Scientist: Our target is a bacterial DUF1810 domain-containing protein. Its sequence is: MNDFDDFQRFLDAQNPVYAQVCDELKHGRKQSHWMWFVFPQIQGLGASAMAQRFALSSLAEAQAYLRHPILGPRLRETTQLVNLVGDRSIEEIFGYPDYLKFRSSVTLFARATNDNDVFVEALRKYFGGEADPRTLDLL

The starting minibinder is: EEEEDEEEEEGGEAGERIIRQVRRYFDLIIRLYRRLADGPDLSRAERRRIRRRIEDLLRKVSDKYDDSATARRYIRRHRAKLRRARELARR

Folding the sequences together gives this model.
Amino acid sequence: MNDFDDFQRFLDAQNPVYAQVCDELKHGRKQSHWMWFVFPQIQGLGASAMAQRFALSSLAEAQAYLRHPILGPRLRETTQLVNLVGDRSIEEIFGYPDYLKFRSSVTLFARATNDNDVFVEALRKYFGGEADPRTLDLL
Amino acid sequence: EEEEDEEEEEGGEAGERIIRQVRRYFDLIIRLYRRLADGPDLSRAERRRIRRRIEDLLRKVSDKYDDSATARRYIRRHRAKLRRARELARR
Repeated sequence: MNDFDDFQRFLDAQNPVYAQVCDELKHGRKQSHWMWFVFPQIQGLGASAMAQRFALSSLAEAQAYLRHPILGPRLRETTQLVNLVGDRSIEEIFGYPDYLKFRSSVTLFARATNDNDVFVEALRKYFGGEADPRTLDLL
Repeated sequence: EEEEDEEEEEGGEAGERIIRQVRRYFDLIIRLYRRLADGPDLSRAERRRIRRRIEDLLRKVSDKYDDSATARRYIRRHRAKLRRARELARR
């Protein structure tokens, strides 16, 4: 199963754990394994089966993800929760290497919509306003 | 249902090779952070180049070993060392 356009895979992965994801982010520390399917990246950044399964194939697919009536609001909510964490670096919130995945994800979604304040804020707050150039090169 | 099959760990020689490779990357990254912390004669441009090199290495390790249970365990145990080195290098 390596087809790249089935958003049901995100719902199936997120639904059992979404409340836990939000709780961990509200407390400012990721503690369980959900990075790949909560903060998706553009295809081409990771080699693992999980990275490939949950990669988005294009900017157009990221746009469709944001329009999804459940997944779009969830991405905005979780990104907002990260932005609301006080007095912690992104390395303290996600740890190496997951903070790099977060940067790649918010870079992708900042480019996917004009209504991107929550994603641009994440880049500004945690990454000095610097987008992930590897993500931009793959768009 | 059993929880035993989370991620298959690379055994034997393959696992030892992975640990040596990740350790070598971590040692290099830490050495670079120390140059930033202890190098009073570095120009601003040199510091930027070193920081870019560190970022490239961190991403290379992440990309290469994302699917390795052995590497993930090593990273989890040792990443505090990277963070401490980075904190010292901020000055």

Where is the site?

Colleague: It spans target helices carrying Trp36, Glu91, Leu100 and Arg134, and loops carrying Ser48 and Tyr96. Every structure and binding effect we discuss is computed rather than measured.

Scientist: In binder helix 2, Leu58 touches target Tyr96 and Asp67 touches target Ser48; Arg76 in helix 3 has no steady partner. Is Leu58Phe/Asp67Tyr/Arg76Leu worth pursuing?

Colleague: No, predicted binding is far worse. No reliable pose emerges, so contacts cannot explain why.

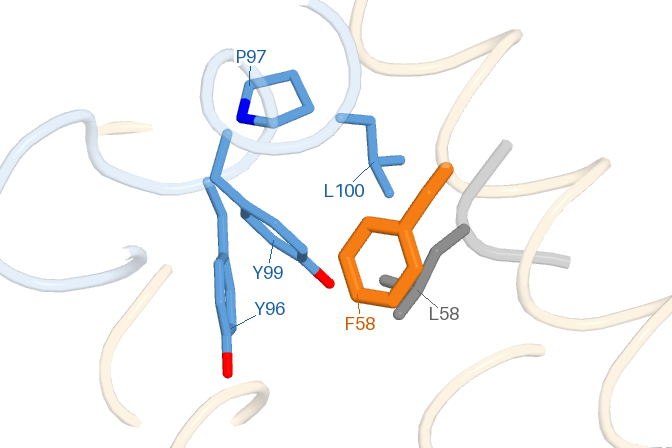
Leu58Phe near target Tyr96 and Leu100, with the old side chain gray, the new orange and target residues blue. Throughout, dashed lines are the polar contacts of just the one model drawn; the description keeps to bonds found in a majority of the models.

Scientist: Binder Val61, in helix 2, grazes target Tyr96. Would Val61Trp/Arg76Phe make binding worse or better?

Colleague: Far worse, by prediction. Neither new ring finds a steady partner, and binder Leu58 and Arg79 lose their hydrogen bonds to Tyr96. Added bulk may disturb that tyrosine's seating.

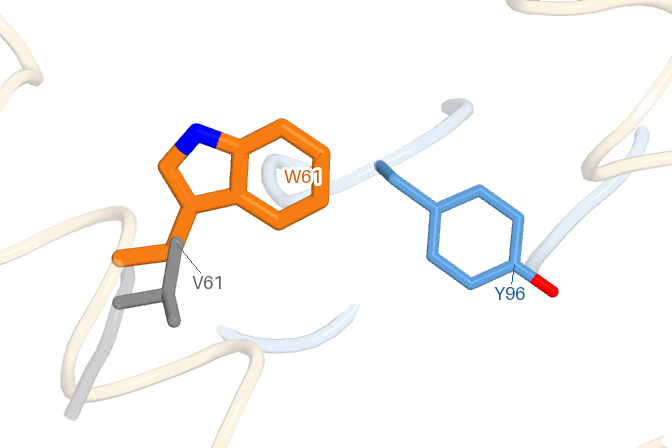
Val61Trp beside target Tyr96.

Scientist: In helix 2, Arg59 touches target Leu100 and Arg134 and pairs with Asp132. Binder Ser62 contacts target Tyr96 and Pro97, while binder Asp63 pairs with Arg134. Would Arg59Trp/Ser62Ala/Asp63Asn leave binding unaffected?

Colleague: No, predicted binding rises, and this becomes the parent sequence. Trp59 lies against target Leu100, Ser104 and Arg134, Ala62 keeps serine's contacts, and Asn63 hydrogen-bonds to target Leu45's backbone. Replacing a positive charge near Arg134 with a broad ring plausibly outweighs the lost salt bridges, though no substitution is isolated.

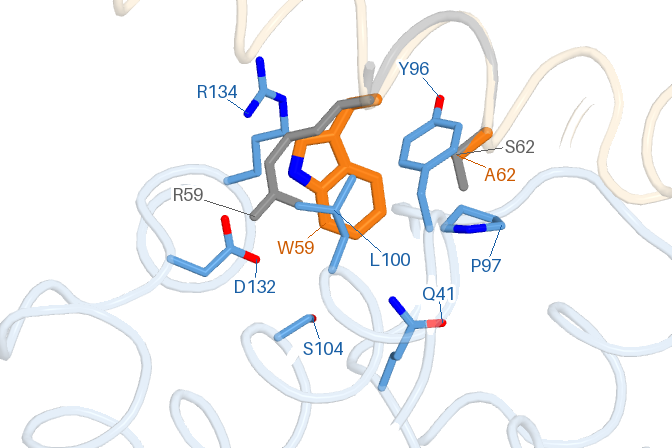
Arg59Trp/Ser62Ala among target Tyr96, Pro97, Leu100 and Arg134.

Scientist: Binder Val61 now rests against target Tyr96, Asp67 still meets target Ser48, and loop residue Gly11 has no partner. What's the verdict on Gly11Ser/Val61Ser/Asp67Glu?

Colleague: Favorable: stronger predicted binding, giving a new parent sequence. Ser61 hydrogen-bonds to Tyr96, Glu67 keeps the Ser48 contact, and Ser11 stays free. Giving the tyrosine a polar partner may help, although binder Asn63 and Asp66 lose hydrogen bonds.

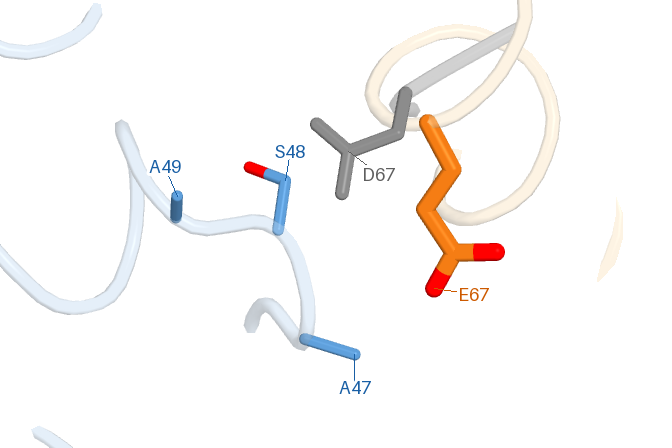
Asp67Glu beside target Ala47, Ser48 and Ala49.

Scientist: Binder Leu58 and Ala62 make backbone hydrogen bonds to target Tyr96, and Glu67 touches target Ser48. Is Leu58Tyr/Ala62Leu/Glu67Leu worth pursuing?

Colleague: No, it is predicted to bind far worse, with no dependable pose. Larger side chains may crowd this close approach to Tyr96.

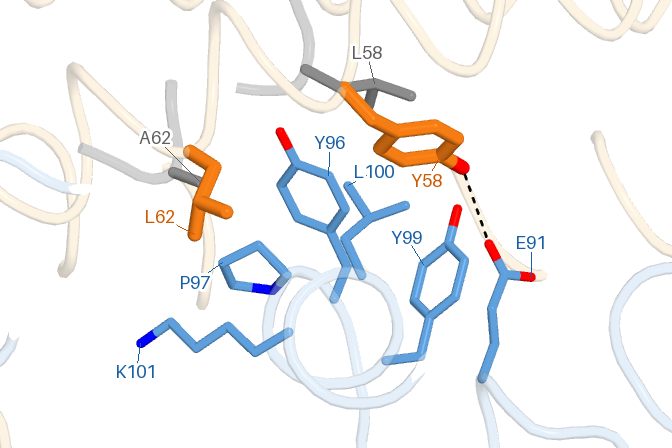
Leu58Tyr/Ala62Leu near target Tyr96, Pro97 and Leu100.

Scientist: Binder Ala62 also touches target Pro97. From helix 3, Arg79 and Leu82 flank target Tyr96, the arginine hydrogen-bonding to its backbone. Would Ala62Phe/Arg79Tyr/Leu82Val bind worse or better?

Colleague: Far worse, as modelled. Phe62 reaches target Trp36 and Lys101, and Tyr79 bonds to target Glu91 instead. But Tyr96 loses contact with binder residues 26 and 82, and its bond to binder Ser61. The new contacts apparently cannot compensate.

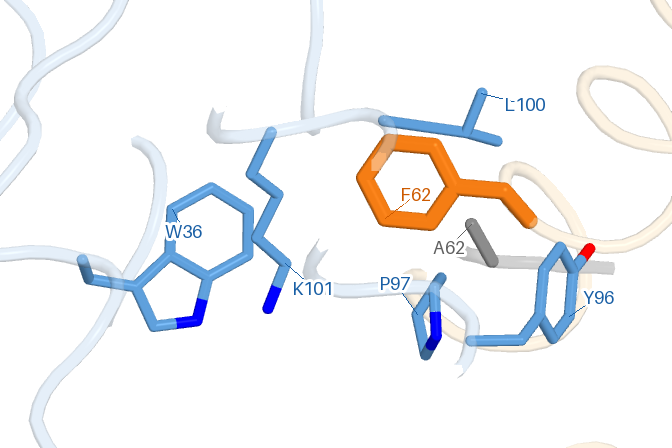
Ala62Phe among target Trp36, Pro97 and Lys101.

Scientist: In the binder's opening loop, Glu3 is free and Glu4 hydrogen-bonds to target His33; further along, Leu82 touches target Tyr96. Would Glu3Asp/Glu4Leu/Leu82Met leave binding unaffected?

Colleague: Yes, predicted binding is essentially unaffected, so the parent sequence stays. Asp3 grazes His33, Leu4 leans on it, and Met82 still meets Tyr96. The loop's hydrogen bond seems dispensable.

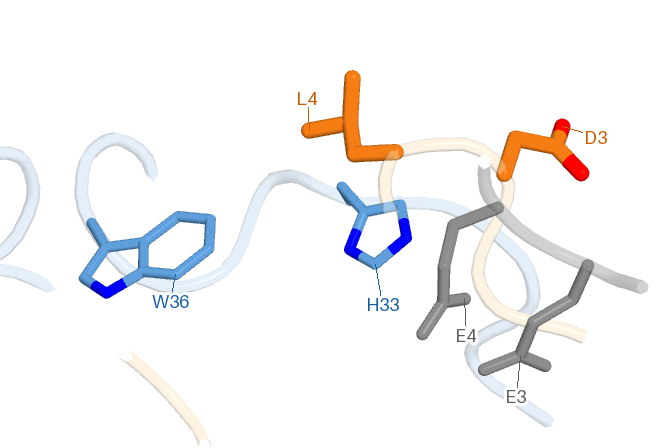
Glu3Asp/Glu4Leu near target His33 and Trp36, with the old binder overlaid on the new pose.

Scientist: Binder Glu67 touches target Ser48, and Arg86 in helix 3 forms a salt bridge with target Glu91. What's the verdict on Glu67Trp/Arg86Phe?

Colleague: Unfavorable: much weaker predicted binding. Trp67 meets target Ala47 and Ser48, and Phe86 meets target Glu91, Tyr96 and Tyr99. However, the pose shifts, and the salt bridge and binder Arg79's hydrogen bond disappear. Aromatic packing seems a poor exchange here.

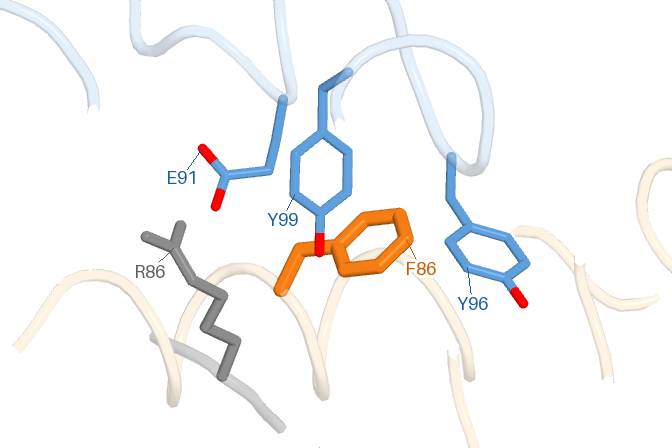
Arg86Phe near target Glu91, Tyr96 and Tyr99, with the old binder overlaid on the new pose.

Scientist: Binder Leu58 and Ser61 bond to target Tyr96. Asp66, on the same helix, touches target Trp36 and pairs with Lys101. Is Leu58Met/Ser61Met/Asp66Gln worth pursuing?

Colleague: No, expected binding is far worse. Met58 keeps leucine's contacts, but Met61 offers only packing, and neutral Gln66 merely brushes Lys101 and the target's Ser48 loop. Losing both a hydrogen bond and a salt bridge probably hurts.

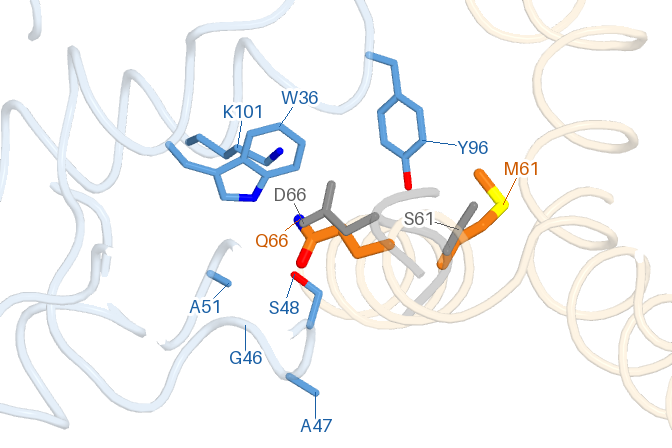
Ser61Met/Asp66Gln near target Trp36, Tyr96 and Lys101.

Scientist: In helix 2, Glu55 pairs with target Arg103 and Tyr65 touches target Pro97; binder Arg86 pairs with target Glu91. Would Glu55Gly/Tyr65Arg/Arg86Asn bind worse or better?

Colleague: Worse, by prediction. Both salt bridges go, and Arg65, still against Pro97, brings positive charge near target Lys101. Repulsion, the lost Glu91 pairing or glycine's flexibility could each contribute.

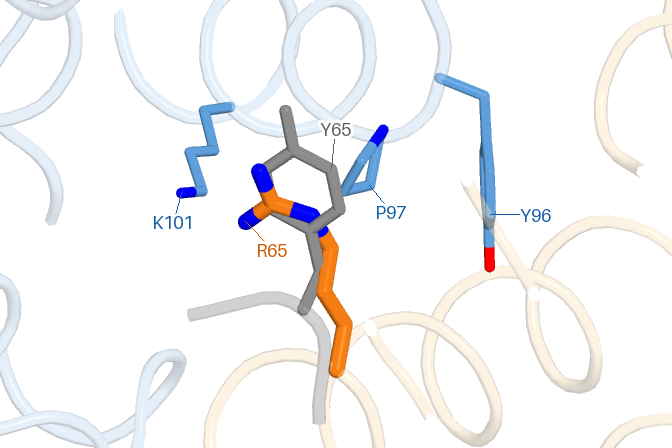
Tyr65Arg beside target Pro97 and Lys101.

Scientist: Asp56 in helix 2 pairs with target Arg134, while binder Ser61 and Arg79 bond to target Tyr96. Would Asp56Gln/Ser61Glu/Arg79Tyr leave binding unaffected?

Colleague: No, computed binding drops sharply. Glu61 still bonds to Tyr96, but Tyr79 only rests against it, and Gln56 disengages. Those lost polar links may outweigh the hydrogen bonds regained by binder Asn63 and Asp66.

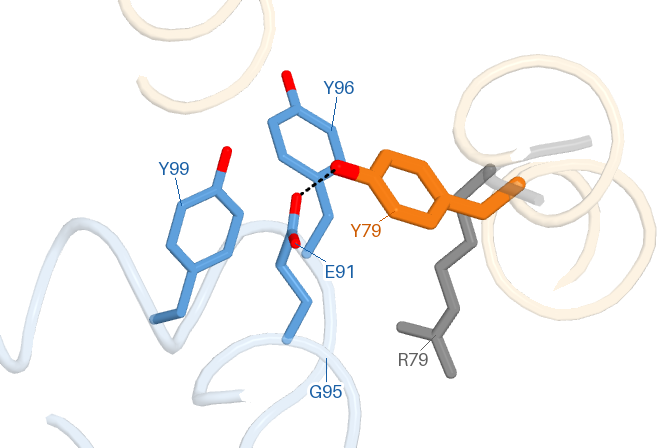
Arg79Tyr near target Glu91, Gly95 and Tyr96.

Scientist: Binder Glu4 contacts target His33, while Phe26 in helix 1 joins Leu58 against target Tyr96. What's the verdict on Glu4His/Phe26Ile/Leu58Val?

Colleague: Indifferent: no real predicted change, so it isn't kept. Ile26 only grazes Tyr96, and binder residues 58 and 62 lose their backbone bonds to it. Val58 adds target Pro97, Tyr99 and Leu100, and His4 bonds to target Gln31 and His33. Gains and losses may cancel.

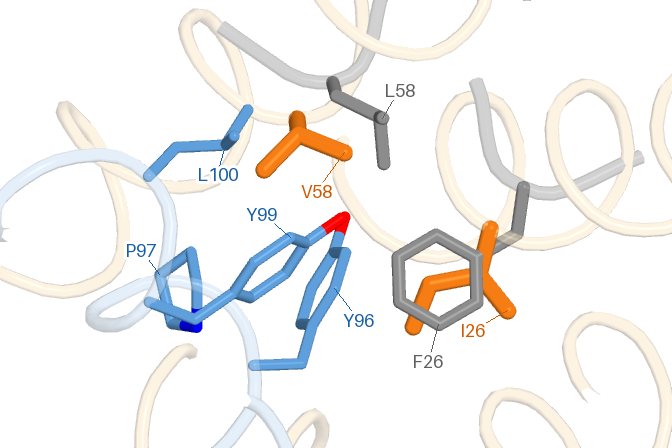
Phe26Ile/Leu58Val around target Tyr96, Pro97, Tyr99 and Leu100.

Scientist: Binder Glu67 touches target Ser48, and Ile75 and Arg79 in helix 3 contact target Tyr96. Is Glu67Leu/Ile75Met/Arg79Val worth pursuing?

Colleague: No, modelled binding is worse. The pose shifts and Leu67 meets target Ala47. Met75 and Val79 still touch Tyr96, but valine's side chain cannot hydrogen-bond to its backbone, a likely cost.

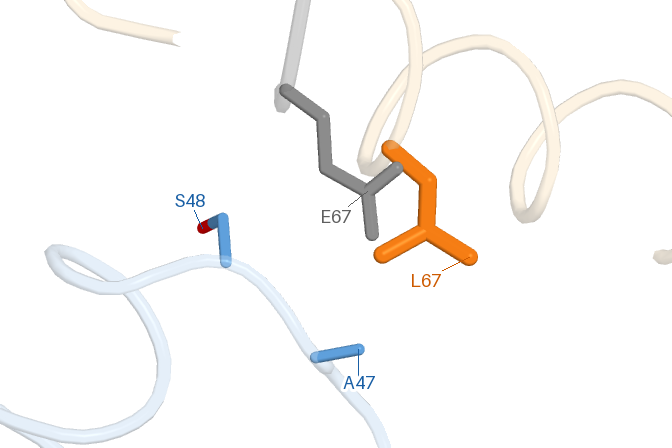
Glu67Leu beside target Ala47 and Ser48.

Scientist: Ile19 in helix 1 and Lys81 in helix 3 lack steady target contacts, whereas Arg79 holds target Tyr96. Would Ile19Val/Arg79Gly/Lys81Arg bind worse or better?

Colleague: Worse, as computed. None of the new residues engages the target. Losing arginine's packing and hydrogen bond is the simplest explanation, though effects on the binder's fold remain possible.

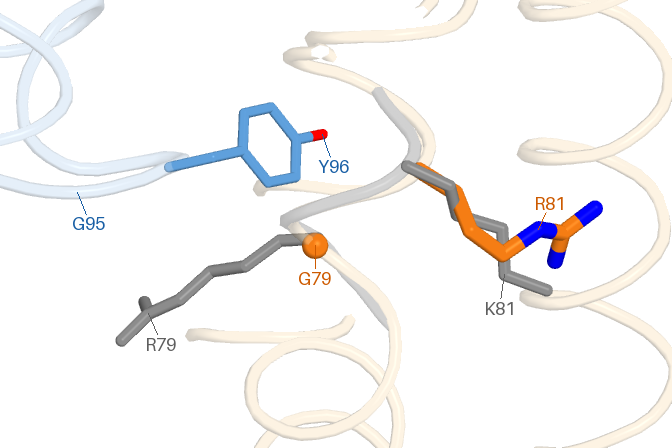
Arg79Gly/Lys81Arg with target Gly95 and Tyr96.

Scientist: Binder Asp56 pairs with target Arg134, Trp59 covers target Leu45, Leu100 and Arg134, and Ser61 bonds to target Tyr96. Would Asp56Glu/Trp59Asp/Ser61Phe leave binding unaffected?

Colleague: No, predicted binding falls steeply. The pose shifts, Glu56 disengages, and Phe61 touches Tyr96 without bonding. Asp59 pairs with Arg134 but abandons both leucines, suggesting that charge pairing cannot replace hydrophobic cover here.

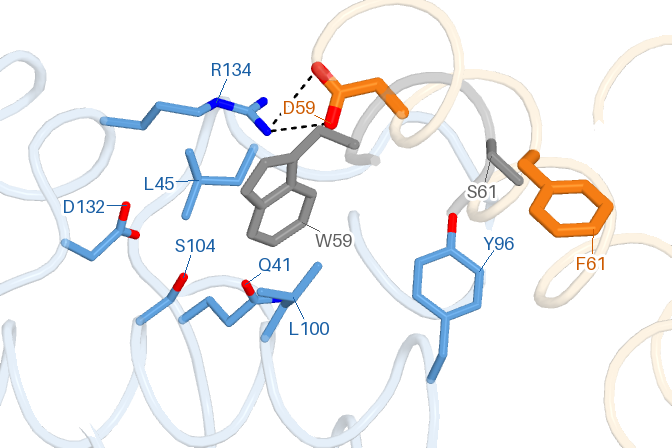
Trp59Asp/Ser61Phe among target Leu45, Tyr96, Leu100 and Arg134.

Scientist: Binder Glu55 pairs with target Arg103, and Ile75 touches target Tyr96. What's the verdict on Glu55Asn/Ile75Val?

Colleague: Favorable: stronger predicted binding, making this the parent sequence. Asn55 only brushes the target, and Val75 retains Tyr96. Binder Arg52 now meets target Pro133 and pairs with Asp137, while binder Leu58 reaches target Leu100. These gains may more than repay the lost salt bridge.

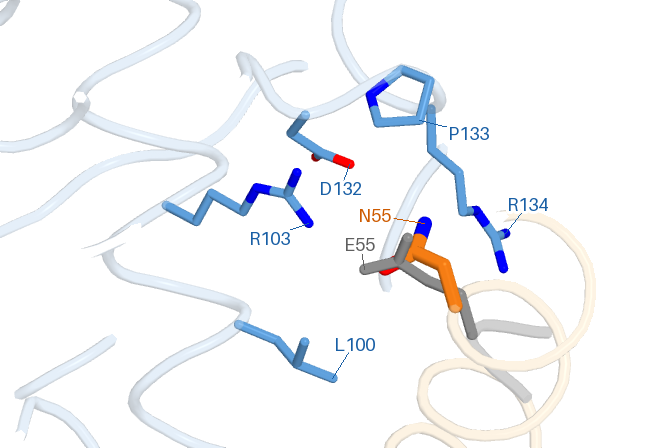
Glu55Asn near target Arg103, Pro133 and Arg134.

Scientist: Binder Ser61 bonds to target Tyr96; in helix 3, Ala80 is free and Arg83 touches target Glu91. Is Ser61Gly/Ala80Gly/Arg83Phe worth pursuing?

Colleague: Not for binding; the prediction is about the same, and the parent sequence stays. Phe83 keeps the Glu91 contact, Gly80 stays free, and Gly61 scarcely reaches Tyr96. Serine's hydrogen bond therefore seems optional; its smallness may matter more.

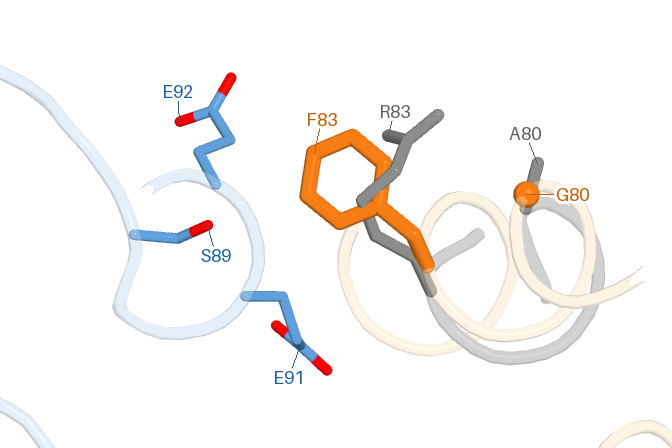
Ala80Gly/Arg83Phe near target Ser89, Glu91 and Glu92.

Scientist: Binder Ser61, Ala62 and Arg79 all hydrogen-bond to target Tyr96. Would Ser61Val/Ala62Pro/Arg79Glu bind worse or better?

Colleague: Far worse, by prediction. Glu79 retains a bond, but Val61 and Pro62 offer only packing, and binder Arg52 loses its partners. Proline lacks a backbone amide hydrogen and may distort helix 2.

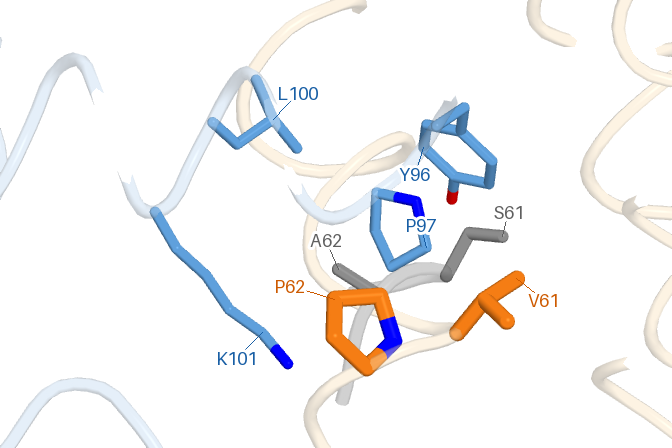
Ser61Val/Ala62Pro beside target Tyr96 and Pro97.

Scientist: Binder Asp66 contacts target Trp36 and Lys101, while binder Arg79 and Leu82 flank target Tyr96. Would Asp66Glu/Arg79Phe/Leu82Met leave binding unaffected?

Colleague: No, expected binding drops. Glu66 keeps the Lys101 salt bridge but leaves Trp36 and approaches target Asp98. Phe79 packs broadly without hydrogen-bonding, and Met82 leaves Tyr96. Charge repulsion and a looser hold on the tyrosine may both contribute.

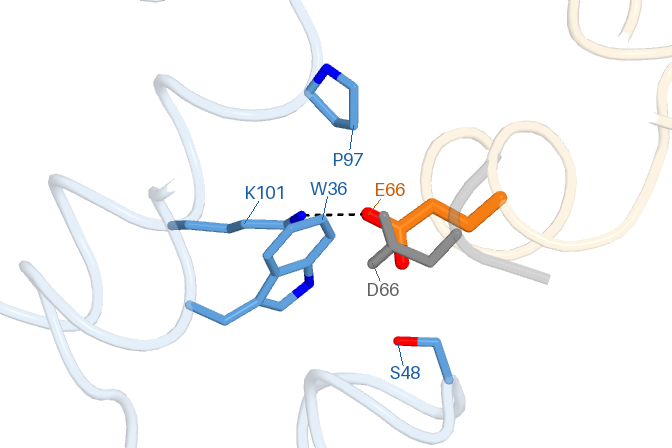
Asp66Glu near target Trp36 and Lys101.

Scientist: Which design is best overall?

Colleague: The one carrying Gly11Ser/Glu55Asn/Arg59Trp/Val61Ser/Ser62Ala/Asp63Asn/Asp67Glu/Ile75Val. It has a confidently modelled interface and far better predicted binding than the start. Its sequence is: EEEEDEEEEESGEAGERIIRQVRRYFDLIIRLYRRLADGPDLSRAERRRIRRRINDLLWKSANKYDESATARRYVRRHRAKLRRARELARR

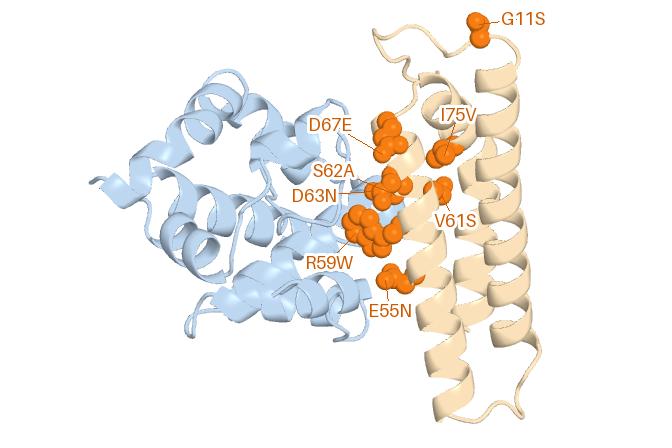
The final complex, with the target pale blue, the binder pale orange and side chains differing from the start as orange spheres.

Scientist: What does this target want from a binder?

Colleague: The predictions favor surrounding target Tyr96 with nonpolar side chains at binder positions 26, 58, 75 and 82, small residues at 61 and 62, and Arg79 bonding to its backbone. They favor Trp59 across target Leu45, Leu100 and Arg134, and neutral asparagines at binder positions 55 and 63. Around that core, binder Arg52, Asp66 and Arg86 complement target Asp137, Lys101 and Glu91, respectively.

The substitutions come in groups, so individual roles remain inferences. Still, the predictions argue against bulk at binder positions 61 or 62, proline in helix 2, replacing Arg79, and giving up the charges at 66 and 86.